The target is a CBS domain-containing protein from Gammaproteobacteria. The site is a mixed surface of helices and loops, where a small hydrophobic patch lies among charged side chains. The binder is an antibody Fv, numbered sequentially along each chain. All structures and effects on binding here were computed from a model's assessment of the interface, and none was measured.

Target sequence: MLVSDYMSSTPITVQQEDNYDLAFEIMEKKNMHHLPVVDNENQVVGIVTRRDLQLAARYFKEAPVEIAEVMHTPVYTTNANTPLASAAKQMNDNRIGCLPVIGDDKIVAGMLTETDLIRALSDLLDS

Starting design: VH: QVQLQQSGPELVKPGASVKISCKASGYTFTDYYISWVKQRPGEGPEWIGRIYPKYDVDSSTGKFKDKATLTADKSSNTAYIHLSSLTSEDSAVYFCARGTRPGFLAYWGQGTTLTVSS VL: DIQMTQSPASLSASVGEAVTITCRLSENILRDTAWYQQKQGKSPQLLVYRASNLAEGVPSRFSGSGSGTQFSLKINSLQPEDFGTYYCQHQYRSTYTFGGGTKLEIK

Modelled complex:
């Protein structure tokens, strides 16, 4: 099993210069908990979580706050052709809930989440 | 060069609906919010709401949630505001505007005059 | 909801004079206002954002300042092209609120 077998392709992204409220509106509308953060060349530069945005809303009454100010860095990534077990180990070892999936130039290609790993486990248990 | 070109003036009767368009050019349409602003004669601007075309994510003030519907057509680079159940209070100039990052309204359409008259 | 009170409502001044327009917020929110100029029959044009940053192409005779509940736009050495109506605007998260306006007439 590869990362590409379970990842979400064509992910929804935000840019590091966006106001954090864009990420919040996307997460509410799309019922999402994580978003990859990209630069102007669509390269992954961070990740932002619903928890980060909830904390930002609590502490930053000043507008606007850029996503770069509240995102996690450094960001751990994986590749589509990586064995799923290796990506799962990376997530567990670094205590992270998701991995942006990138190509050779860090351009975002997808997203792998704990929910995807649970689905992979369910498929294995049903086989 | 960033340009926002709005549809022409509208004269409508009370109870009708209207759809105003805002065609964008000179930038990547999907990468920025489009806001809509209402201005009645002799009054200041009033922000209605905004849409992020890339993901069809929109929000508006509570005053306008049942009055205005914001949409975008990515294939034509055009944003729309649909106003329903029109009354004389809806007579105004309506502007579209593109936000910057982080979202202040730097670029404005020319405005569309809506007249609701019995 | 955050209310904005803009003053004065109207103002007359001569070319070369300095004027100050003030916007007061109903709540103590940190420094984030914008200022717009609107000529009769035209759309608003952004002058100042984040309280004190000039928008592209705006002359240096314009300046913004303030924090908390009170913000100001100052125009040094008025020019004939500066007449029109000025609006303050506050952004808090996804919500924009405009002031009632200040009509600036040149004597």
């Amino acid at each position: 099993m590869l990362v590409s077998d379970y990842m979400s392709s064509t992910p929804i992204t935000v840019q590091q210069e966006d106001n954090y409220d864009l990420a919040f509106e996307i997460m509410e509308k799309k019922n999402m908990h994580h978003l990859p953060v990209v630069d102007n060349e669509n390269q992954v530069v961070g990740i932002v979580t619903r928890r980060d945005l909830q904390l930002a809303a609590r502490y930053f009454k000043e507008a606007p706050v850029e996503i770069a100010e509240v995102m996690h860095t450094p960001v751990y990534t994986t590749n589509a052709n990586t064995p799923l077990a290796s990506a799962a180990k990376q997530m567990n070892d670094n205590r992270i809930g998701c991995l942006p999936v990138i190509g050779d130039d860090k351009i975002v290609a997808g997203m792998l989440t704990e929910t995807d790993l649970i689905r992979a486990l369910s498929d294995l248990l049903d086989s | 060069q960033v340009q926002l070109q709005q549809s022409g003036p509208e004269l409508v009767k009370p109870g009708a609906s209207v759809k105003i368009s805002c065609k964008a050019s000179g930038y990547t349409f999907t990468d920025y919010y489009i806001s809509w602003v209402k201005q009645r004669p002799g009054e200041g601007p009033e922000w209605i709401g905004r849409i992020y075309p890339k993901y069809d994510v929109d929000s508006s003030t509570g005053k306008f949630k049942d009055k205005a519907t914001l949409t975008a057509d990515k294939s034509s680079n055009t944003a729309y505001i649909h106003l329903s159940s029109l009354t004389s209070e809806d007579s105004a100039v309506y502007f579209c505007a593109r936000g910057t990052r982080p979202g202040f309204l730097a670029y404005w359409g020319q405005g569309t005059t809506l007249t609701v008259s019995s | 909801d955050i209310q904005m009170t803009q003053s004065p409502a109207s103002l007359s001044a001569s070319v070369g004079e300095a004027v100050t327009i003030t916007c007061r917020l109903s709540e103590n929110i940190l420094r984030d206002t914008a200022w717009y100029q609107q000529k009769q029959g035209k759309s608003p044009q952004l002058l100042v954002y984040r309280a004190s940053n000039l928008a592209e192409g705006v002359p240096s005779r314009f300046s913004g300042s303030g924090s908390g509940t009170q913000f100001s736009l100052k125009i040094n050495s008025l020019q004939p092209e500066d007449f029109g109506t000025y609006y303050c605007q506050h952004q808090y998260r996804s919500t924009y609120t405009f002031g009632g306006g200040t009509k600036l007439e040149i004597k």

Each variant was built on the running best and compared with it.

## Variant 1: heavy-chain 55

The first change was lysine in place of heavy-chain Tyr55, in CDR-H2. The tyrosine lay against the target's Ile12 and Ile26, hydrogen-bonded to the backbone of Thr13, and reached Lys30 through its own backbone.

Predicted affinity was far lower, and the model found no reliable pose. Lysine probably covers the isoleucines poorly, and it brings positive charge near the target's Lys30.

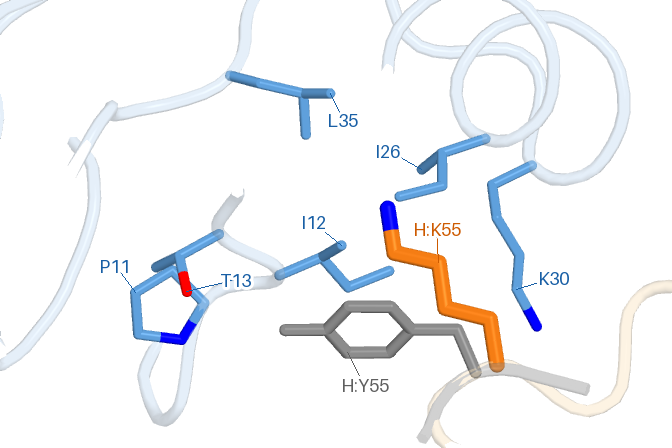
Lysine in place of heavy-chain Tyr55, laid onto the earlier pose near target Ile12, Thr13, Ile26 and Lys30, with the old side chain gray, the new one orange and the target blue. Dashes in these pictures mark polar contacts in a single prediction; the text goes by what most predictions agree on, which may be fewer bonds.

## Variant 2: heavy-chain 56, light-chain 32

This variant had tyrosine in place of heavy-chain Asp56 and serine in place of light-chain Asp32. The former only grazed the target's Lys29, while the latter rested on Pro64.

The pair was predicted to strengthen binding and became the running best. Tyr56 made no lasting target contact, Ser32 still met Pro64, and light-chain Arg50 left that proline. Removing acidic residues may suit this acid-rich site, but neither change can be credited separately.

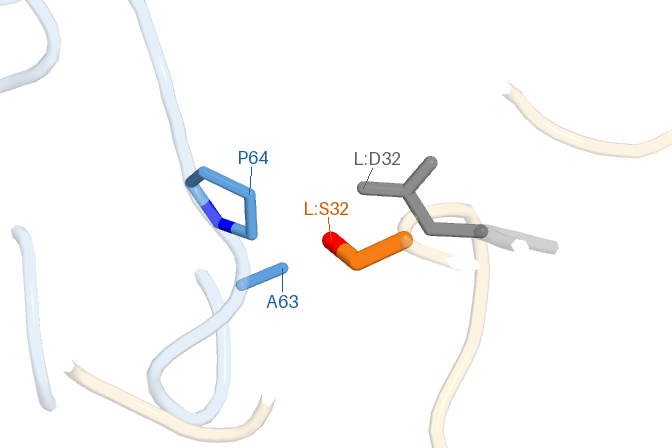
Serine in place of light-chain Asp32, beside target Ala63 and Pro64.

## Variant 3: heavy-chain 52

Next came asparagine in place of heavy-chain Tyr52, whose ring sat against the target's Leu22.

The change was computed to be strongly unfavorable, leaving no dependable pose. A short, polar amide is probably a poor cover for leucine.

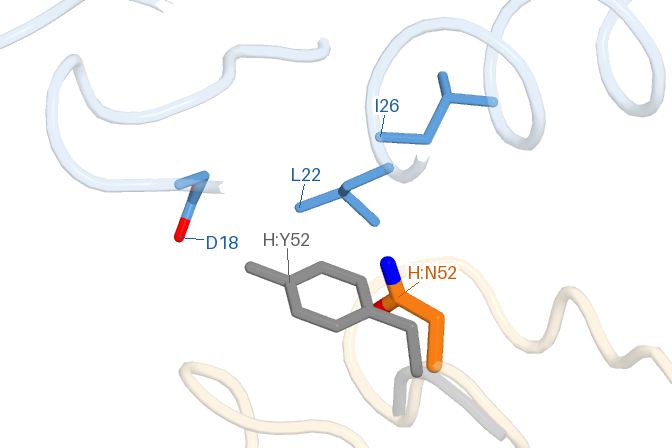
Asparagine in place of heavy-chain Tyr52, laid onto the earlier pose near target Asp18, Leu22 and Ile26.

## Variant 4: heavy-chain 33 and 52

The heavy chain received glutamine in place of Tyr33 and valine in place of Tyr52. Both tyrosines contacted the target's Leu22, and Tyr33 also hydrogen-bonded to Glu25.

By the model, this variant was far less likely to bind, and its placement was uncertain. Losing both rings probably left Leu22 poorly enclosed, though each change's share is unknown.

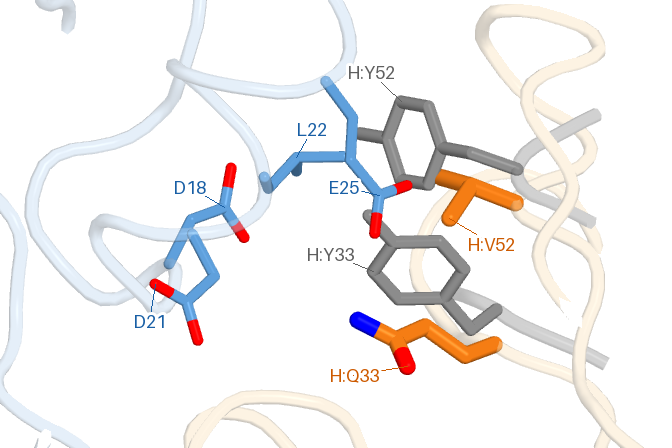
Glutamine and valine in place of heavy-chain Tyr33 and Tyr52, near target Leu22 and Glu25.

## Variant 5: light-chain 32

Here the change was tyrosine in place of light-chain Ser32, which touched the target's Pro64.

Predicted affinity was lower. Yet the ring spread across the target's Glu62, Ala63 and Pro64 and hydrogen-bonded to the Pro64 backbone, while heavy-chain Tyr55 gained a hydrogen bond to Thr13. These added contacts do not explain the decline.

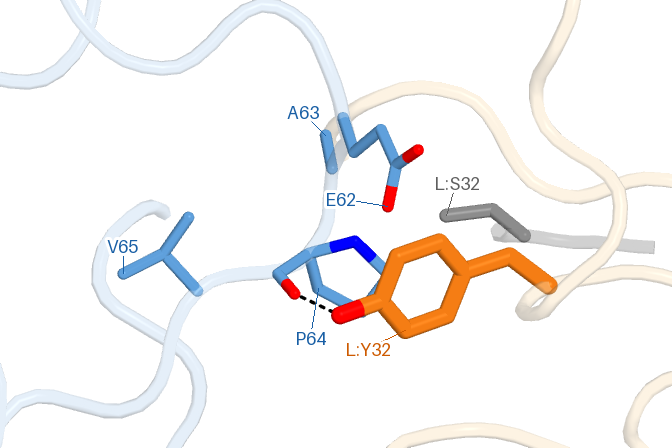
Tyrosine in place of light-chain Ser32, along the target loop from Glu62 to Val65.

## Variant 6: heavy-chain 59, light-chain 93

This variant combined threonine in place of heavy-chain Ser59 with histidine in place of light-chain Arg93. The serine brushed the target's Glu25, and the arginine lay against Glu62 in a salt bridge.

Together they were predicted to weaken binding. Thr59 remained marginal, His93 settled on the target's Ala57, and heavy-chain Asp58 lost its salt bridge to Lys29. Giving up the charge pairing with Glu62 may have contributed.

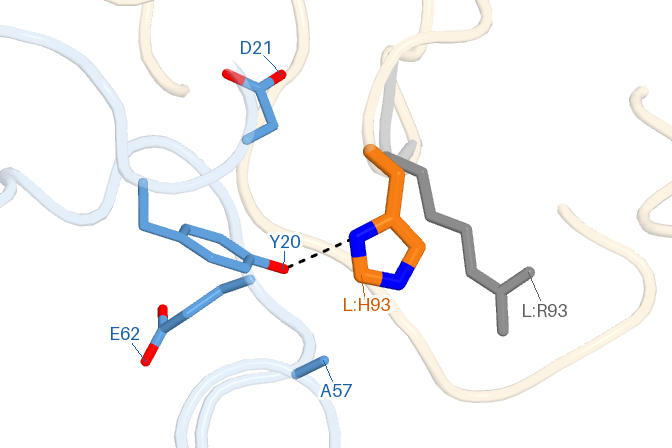
Histidine in place of light-chain Arg93, near target Tyr20, Asp21, Ala57 and Glu62.

## Variant 7: heavy-chain 101, light-chain 94

The changes were leucine in place of heavy-chain Arg101 and tyrosine in place of light-chain Ser94. From CDR-H3, the arginine hydrogen-bonded to the target's Gln15 and formed a salt bridge with Asp18. The serine hydrogen-bonded to Glu25.

Predicted affinity fell sharply, and no trustworthy pose emerged. Leucine cannot reproduce arginine's polar contacts, and tyrosine may crowd Glu25. Either could be responsible.

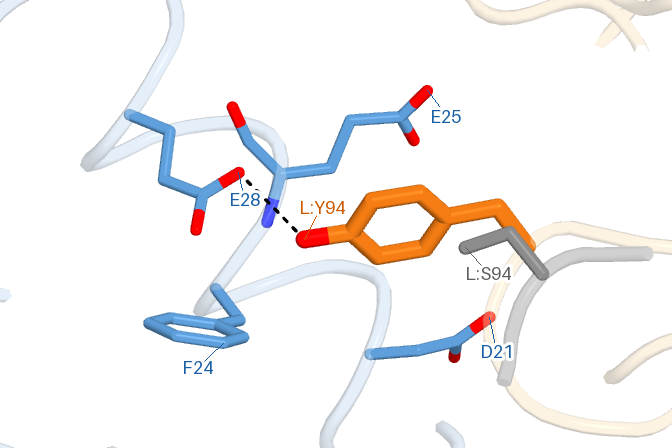
Tyrosine in place of light-chain Ser94, near target Asp21, Phe24, Glu25 and Glu28.

## Variant 8: heavy-chain 52 and 101

The heavy chain carried valine in place of Tyr52 and leucine in place of Arg101. The original residues contacted the target's Leu22 and its Gln15 and Asp18, respectively.

The combination was computed to be highly unfavorable, with no settled pose. It plausibly removed hydrophobic cover and charge pairing at once.

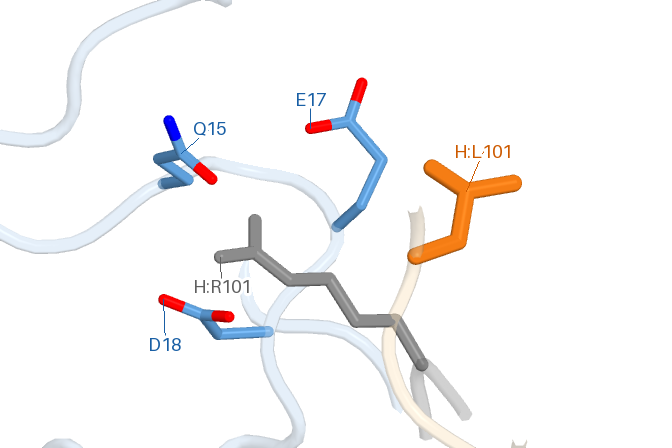
Leucine in place of heavy-chain Arg101, near target Gln15, Glu17 and Asp18.

## Variant 9: heavy-chain 57

This variant had asparagine in place of heavy-chain Val57, which nestled against the target's helix at Glu25, Ile26 and Lys29.

The change was predicted to diminish binding greatly, and the model could not place the antibody reliably. The two side chains are similar in size, so polarity is the likelier problem. Valine suits Ile26 and the hydrocarbon stems of its charged neighbors.

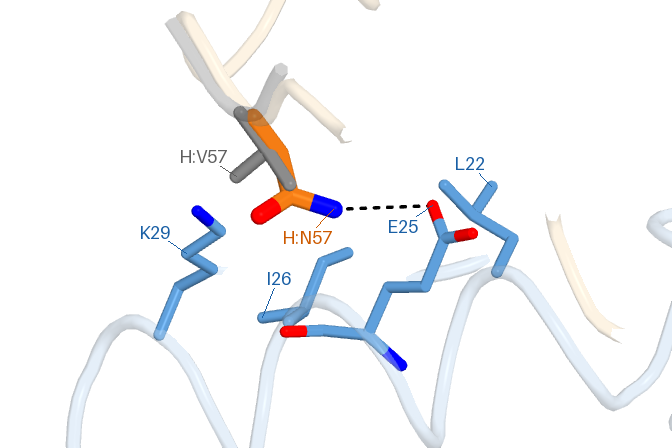
Asparagine in place of heavy-chain Val57, near target Leu22, Glu25, Ile26 and Lys29.

## Variant 10: heavy-chain 50, light-chain 32

Methionine in place of heavy-chain Arg50 came with arginine in place of light-chain Ser32. Arg50 formed salt bridges with the target's Asp21 and Glu25, and Ser32 touched Pro64.

The variant was less likely to bind, by the model. The pose shifted, and Met50 only skimmed Glu25. Arg32 paired with the target's Asp21, contacted Tyr20, Ala63 and Val65, and hydrogen-bonded to the Pro64 backbone. Despite other gains, heavy-chain Tyr33 lost its hydrogen bond to Glu25 and heavy-chain Asp58 its salt bridge to Lys29. The new contacts may not have compensated for a poorly partnered Glu25.

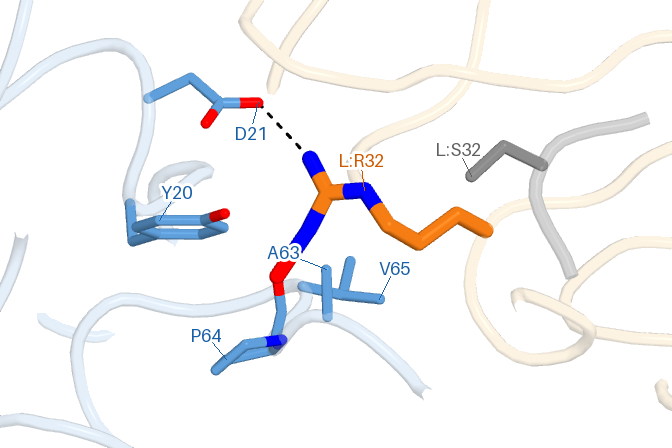
Arginine in place of light-chain Ser32, near target Tyr20, Asp21, Pro64 and Val65.

## Variant 11: light-chain 91

The change was histidine in place of light-chain Gln91, a CDR-L3 residue in faint contact with the target's Asn19, Asp21 and Pro64.

It was predicted to boost binding, making this the running best. His91 itself only brushed Asn19, but heavy-chain Arg101 gained packing against the target's Gln15 and a backbone-to-backbone hydrogen bond with Asn19. Light-chain Arg31 formed a salt bridge with Glu69, while heavy-chain Arg50 lost the one with Asp21. The benefit was probably indirect, through the seating of neighboring loops.

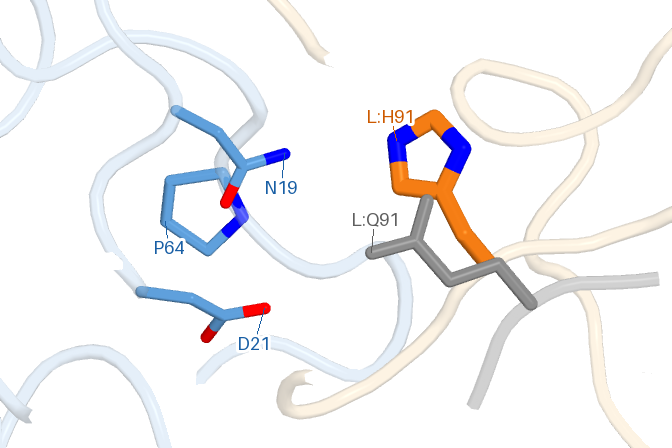
Histidine in place of light-chain Gln91, near target Asn19, Asp21 and Pro64.

## Variant 12: heavy-chain 99, light-chain 32

This variant paired alanine in place of heavy-chain Gly99 with tyrosine in place of light-chain Ser32. The glycine had no persistent target contact, and the serine now just grazed Val65.

Predicted affinity was essentially unchanged, so the running best stood. Ala99 stayed off the target. Tyr32 covered the target's Ala63, Pro64 and Val65 and hydrogen-bonded to Asn19 and the Pro64 backbone. Light-chain Arg31 and Ser94 gained hydrogen bonds, while heavy-chain Asp58 lost its salt bridge to Lys29. The two changes may have offset each other.

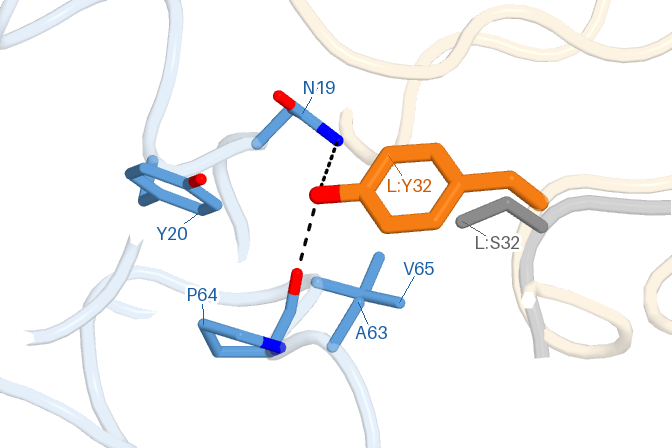
Tyrosine in place of light-chain Ser32, near target Asn19, Ala63, Pro64 and Val65.

## Variant 13: heavy-chain 56 and 99

The heavy chain took aspartate in place of Tyr56, restoring the starting residue, and alanine in place of Gly99. The tyrosine lightly touched the target's Lys29, and the glycine had no stable contact.

Predicted affinity was higher, and this became the running best. Neither new residue held a target contact, and heavy-chain Asp58 lost its salt bridge to Lys29, so contacts do not explain the gain. Alanine might stiffen CDR-H3, but it was never tested alone.

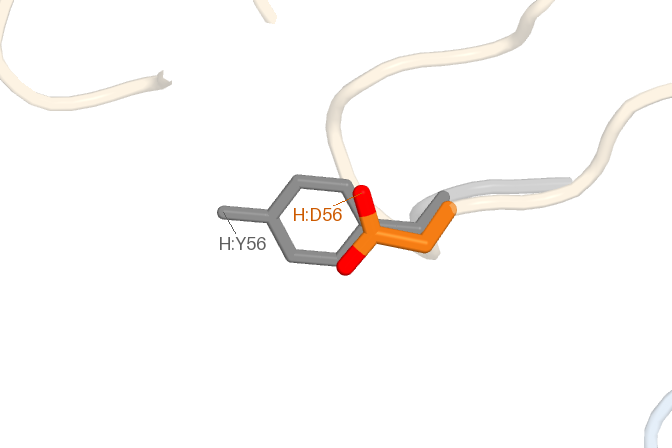
Aspartate in place of heavy-chain Tyr56, with no target residue close enough to be drawn.

## Variant 14: heavy-chain 102, light-chain 31

The changes were arginine in place of heavy-chain Pro102 and tyrosine in place of light-chain Arg31. The proline's backbone hydrogen-bonded to the target's Asn19. Arg31 lay against Glu62 and Val65 and formed a salt bridge with Glu69.

The pair was computed to be unfavorable. Arg102 paired with the target's Glu66 and light-chain Glu27 with Lys61, but Tyr31 hardly reached Ala63 and Pro64. Heavy-chain Arg101 lost its Gln15 packing and Asn19 backbone bond, and light-chain Arg50 left Val65. Proline may have held CDR-H3 in shape, though losing the Glu69 pairing could also matter.

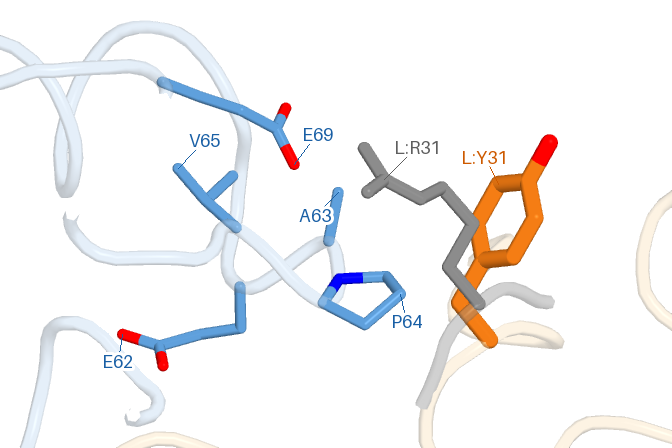
Tyrosine in place of light-chain Arg31, near target Glu62, Pro64, Val65 and Glu69.

## Variant 15: light-chain 28

This variant had proline in place of light-chain Asn28, which skirted the target's Lys61 and Glu62.

The change was predicted to weaken binding. Pro28 still grazed Lys61, and light-chain Leu30 and Tyr92 gained contacts with Glu62 and Lys61, respectively. However, light-chain Arg31 and Arg50 came off the target's Val65, and heavy-chain Arg101 stopped packing against Gln15. Proline's restricted backbone may have reshaped CDR-L1.

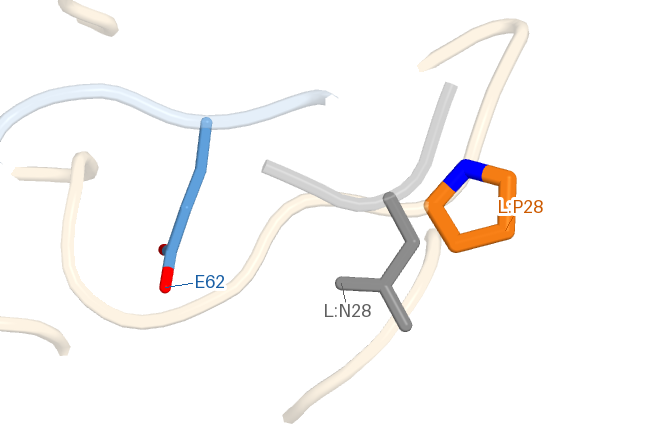
Proline in place of light-chain Asn28, near target Glu62.

## Variant 16: heavy-chain 101, light-chain 31

Isoleucine in place of heavy-chain Arg101 was combined with lysine in place of light-chain Arg31. Arg101 engaged the target's Gln15, Glu17, Asp18 and Asn19, while Arg31 met Glu62, Val65 and Glu69.

By the model, binding was much less likely, and no convincing pose remained. Lysine preserves the positive charge, so suspicion falls more on isoleucine, which cannot pair with Asp18.

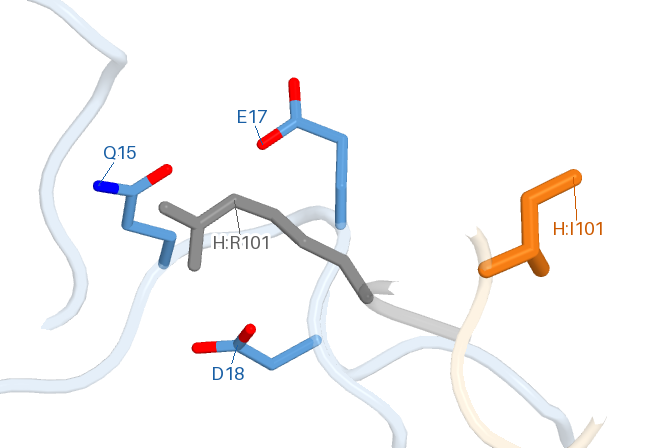
Isoleucine in place of heavy-chain Arg101, laid onto the earlier pose near target Gln15, Glu17 and Asp18.

## Variant 17: heavy-chain 52 and 101

The heavy chain received leucine in place of Tyr52 and serine in place of Arg101. The tyrosine covered the target's Leu22, and the arginine ran along Gln15 through Asn19.

Predicted affinity was far lower, with no reliable pose. Leucine lacks the ring's broad face, and serine lacks arginine's reach and charge. Either loss might have been enough.

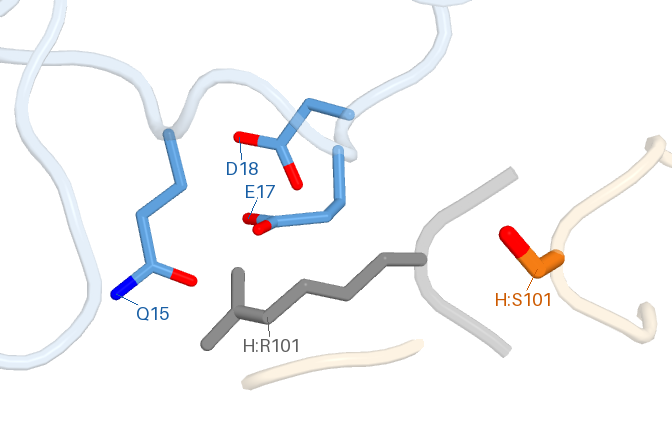
Serine in place of heavy-chain Arg101, near target Gln15, Glu17 and Asp18.

## The final design

Variant 13 was the overall best, with a confidently modelled interface and much higher predicted affinity than the start. It kept serine in place of light-chain Asp32, histidine in place of light-chain Gln91, and alanine in place of heavy-chain Gly99.

Final design: VH: QVQLQQSGPELVKPGASVKISCKASGYTFTDYYISWVKQRPGEGPEWIGRIYPKYDVDSSTGKFKDKATLTADKSSNTAYIHLSSLTSEDSAVYFCARATRPGFLAYWGQGTTLTVSS VL: DIQMTQSPASLSASVGEAVTITCRLSENILRSTAWYQQKQGKSPQLLVYRASNLAEGVPSRFSGSGSGTQFSLKINSLQPEDFGTYYCQHHYRSTYTFGGGTKLEIK

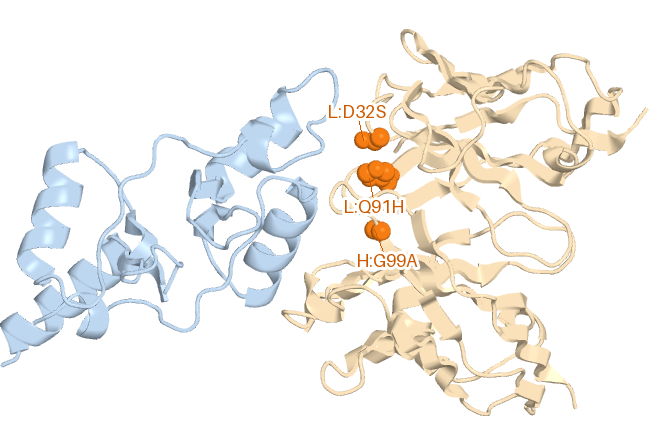
The whole final complex, with the target pale blue, the binder pale orange and side chains that differ from the start as orange spheres.

## What this target wants

The predictions favor aromatic and nonpolar cover for the target's Ile12, Leu22 and Ile26, supplied by heavy-chain Tyr33, Tyr52, Tyr55 and Val57. The evidence is clearest at 52, 55 and 57, where single polar or charged replacements sharply lowered predicted affinity.

Around that patch, they favor long, positive side chains facing acids: heavy-chain Arg101 at the target's Asp18, heavy-chain Arg50 at Glu25, and light-chain Arg31 at Glu69. Every variant lacking one of these fared worse, though each also carried another change. Heavy-chain Tyr33 and the small light-chain Ser94 supply hydrogen bonds to Glu25.

The modelled gains came from peripheral positions that left this core intact. The predictions favor serine at light-chain 32, where bulkier residues added contacts without improving a variant, and histidine at light-chain 91. They argue against proline at light-chain 28, polar replacements over the hydrophobic patch, and giving up the arginines that face the target's acids.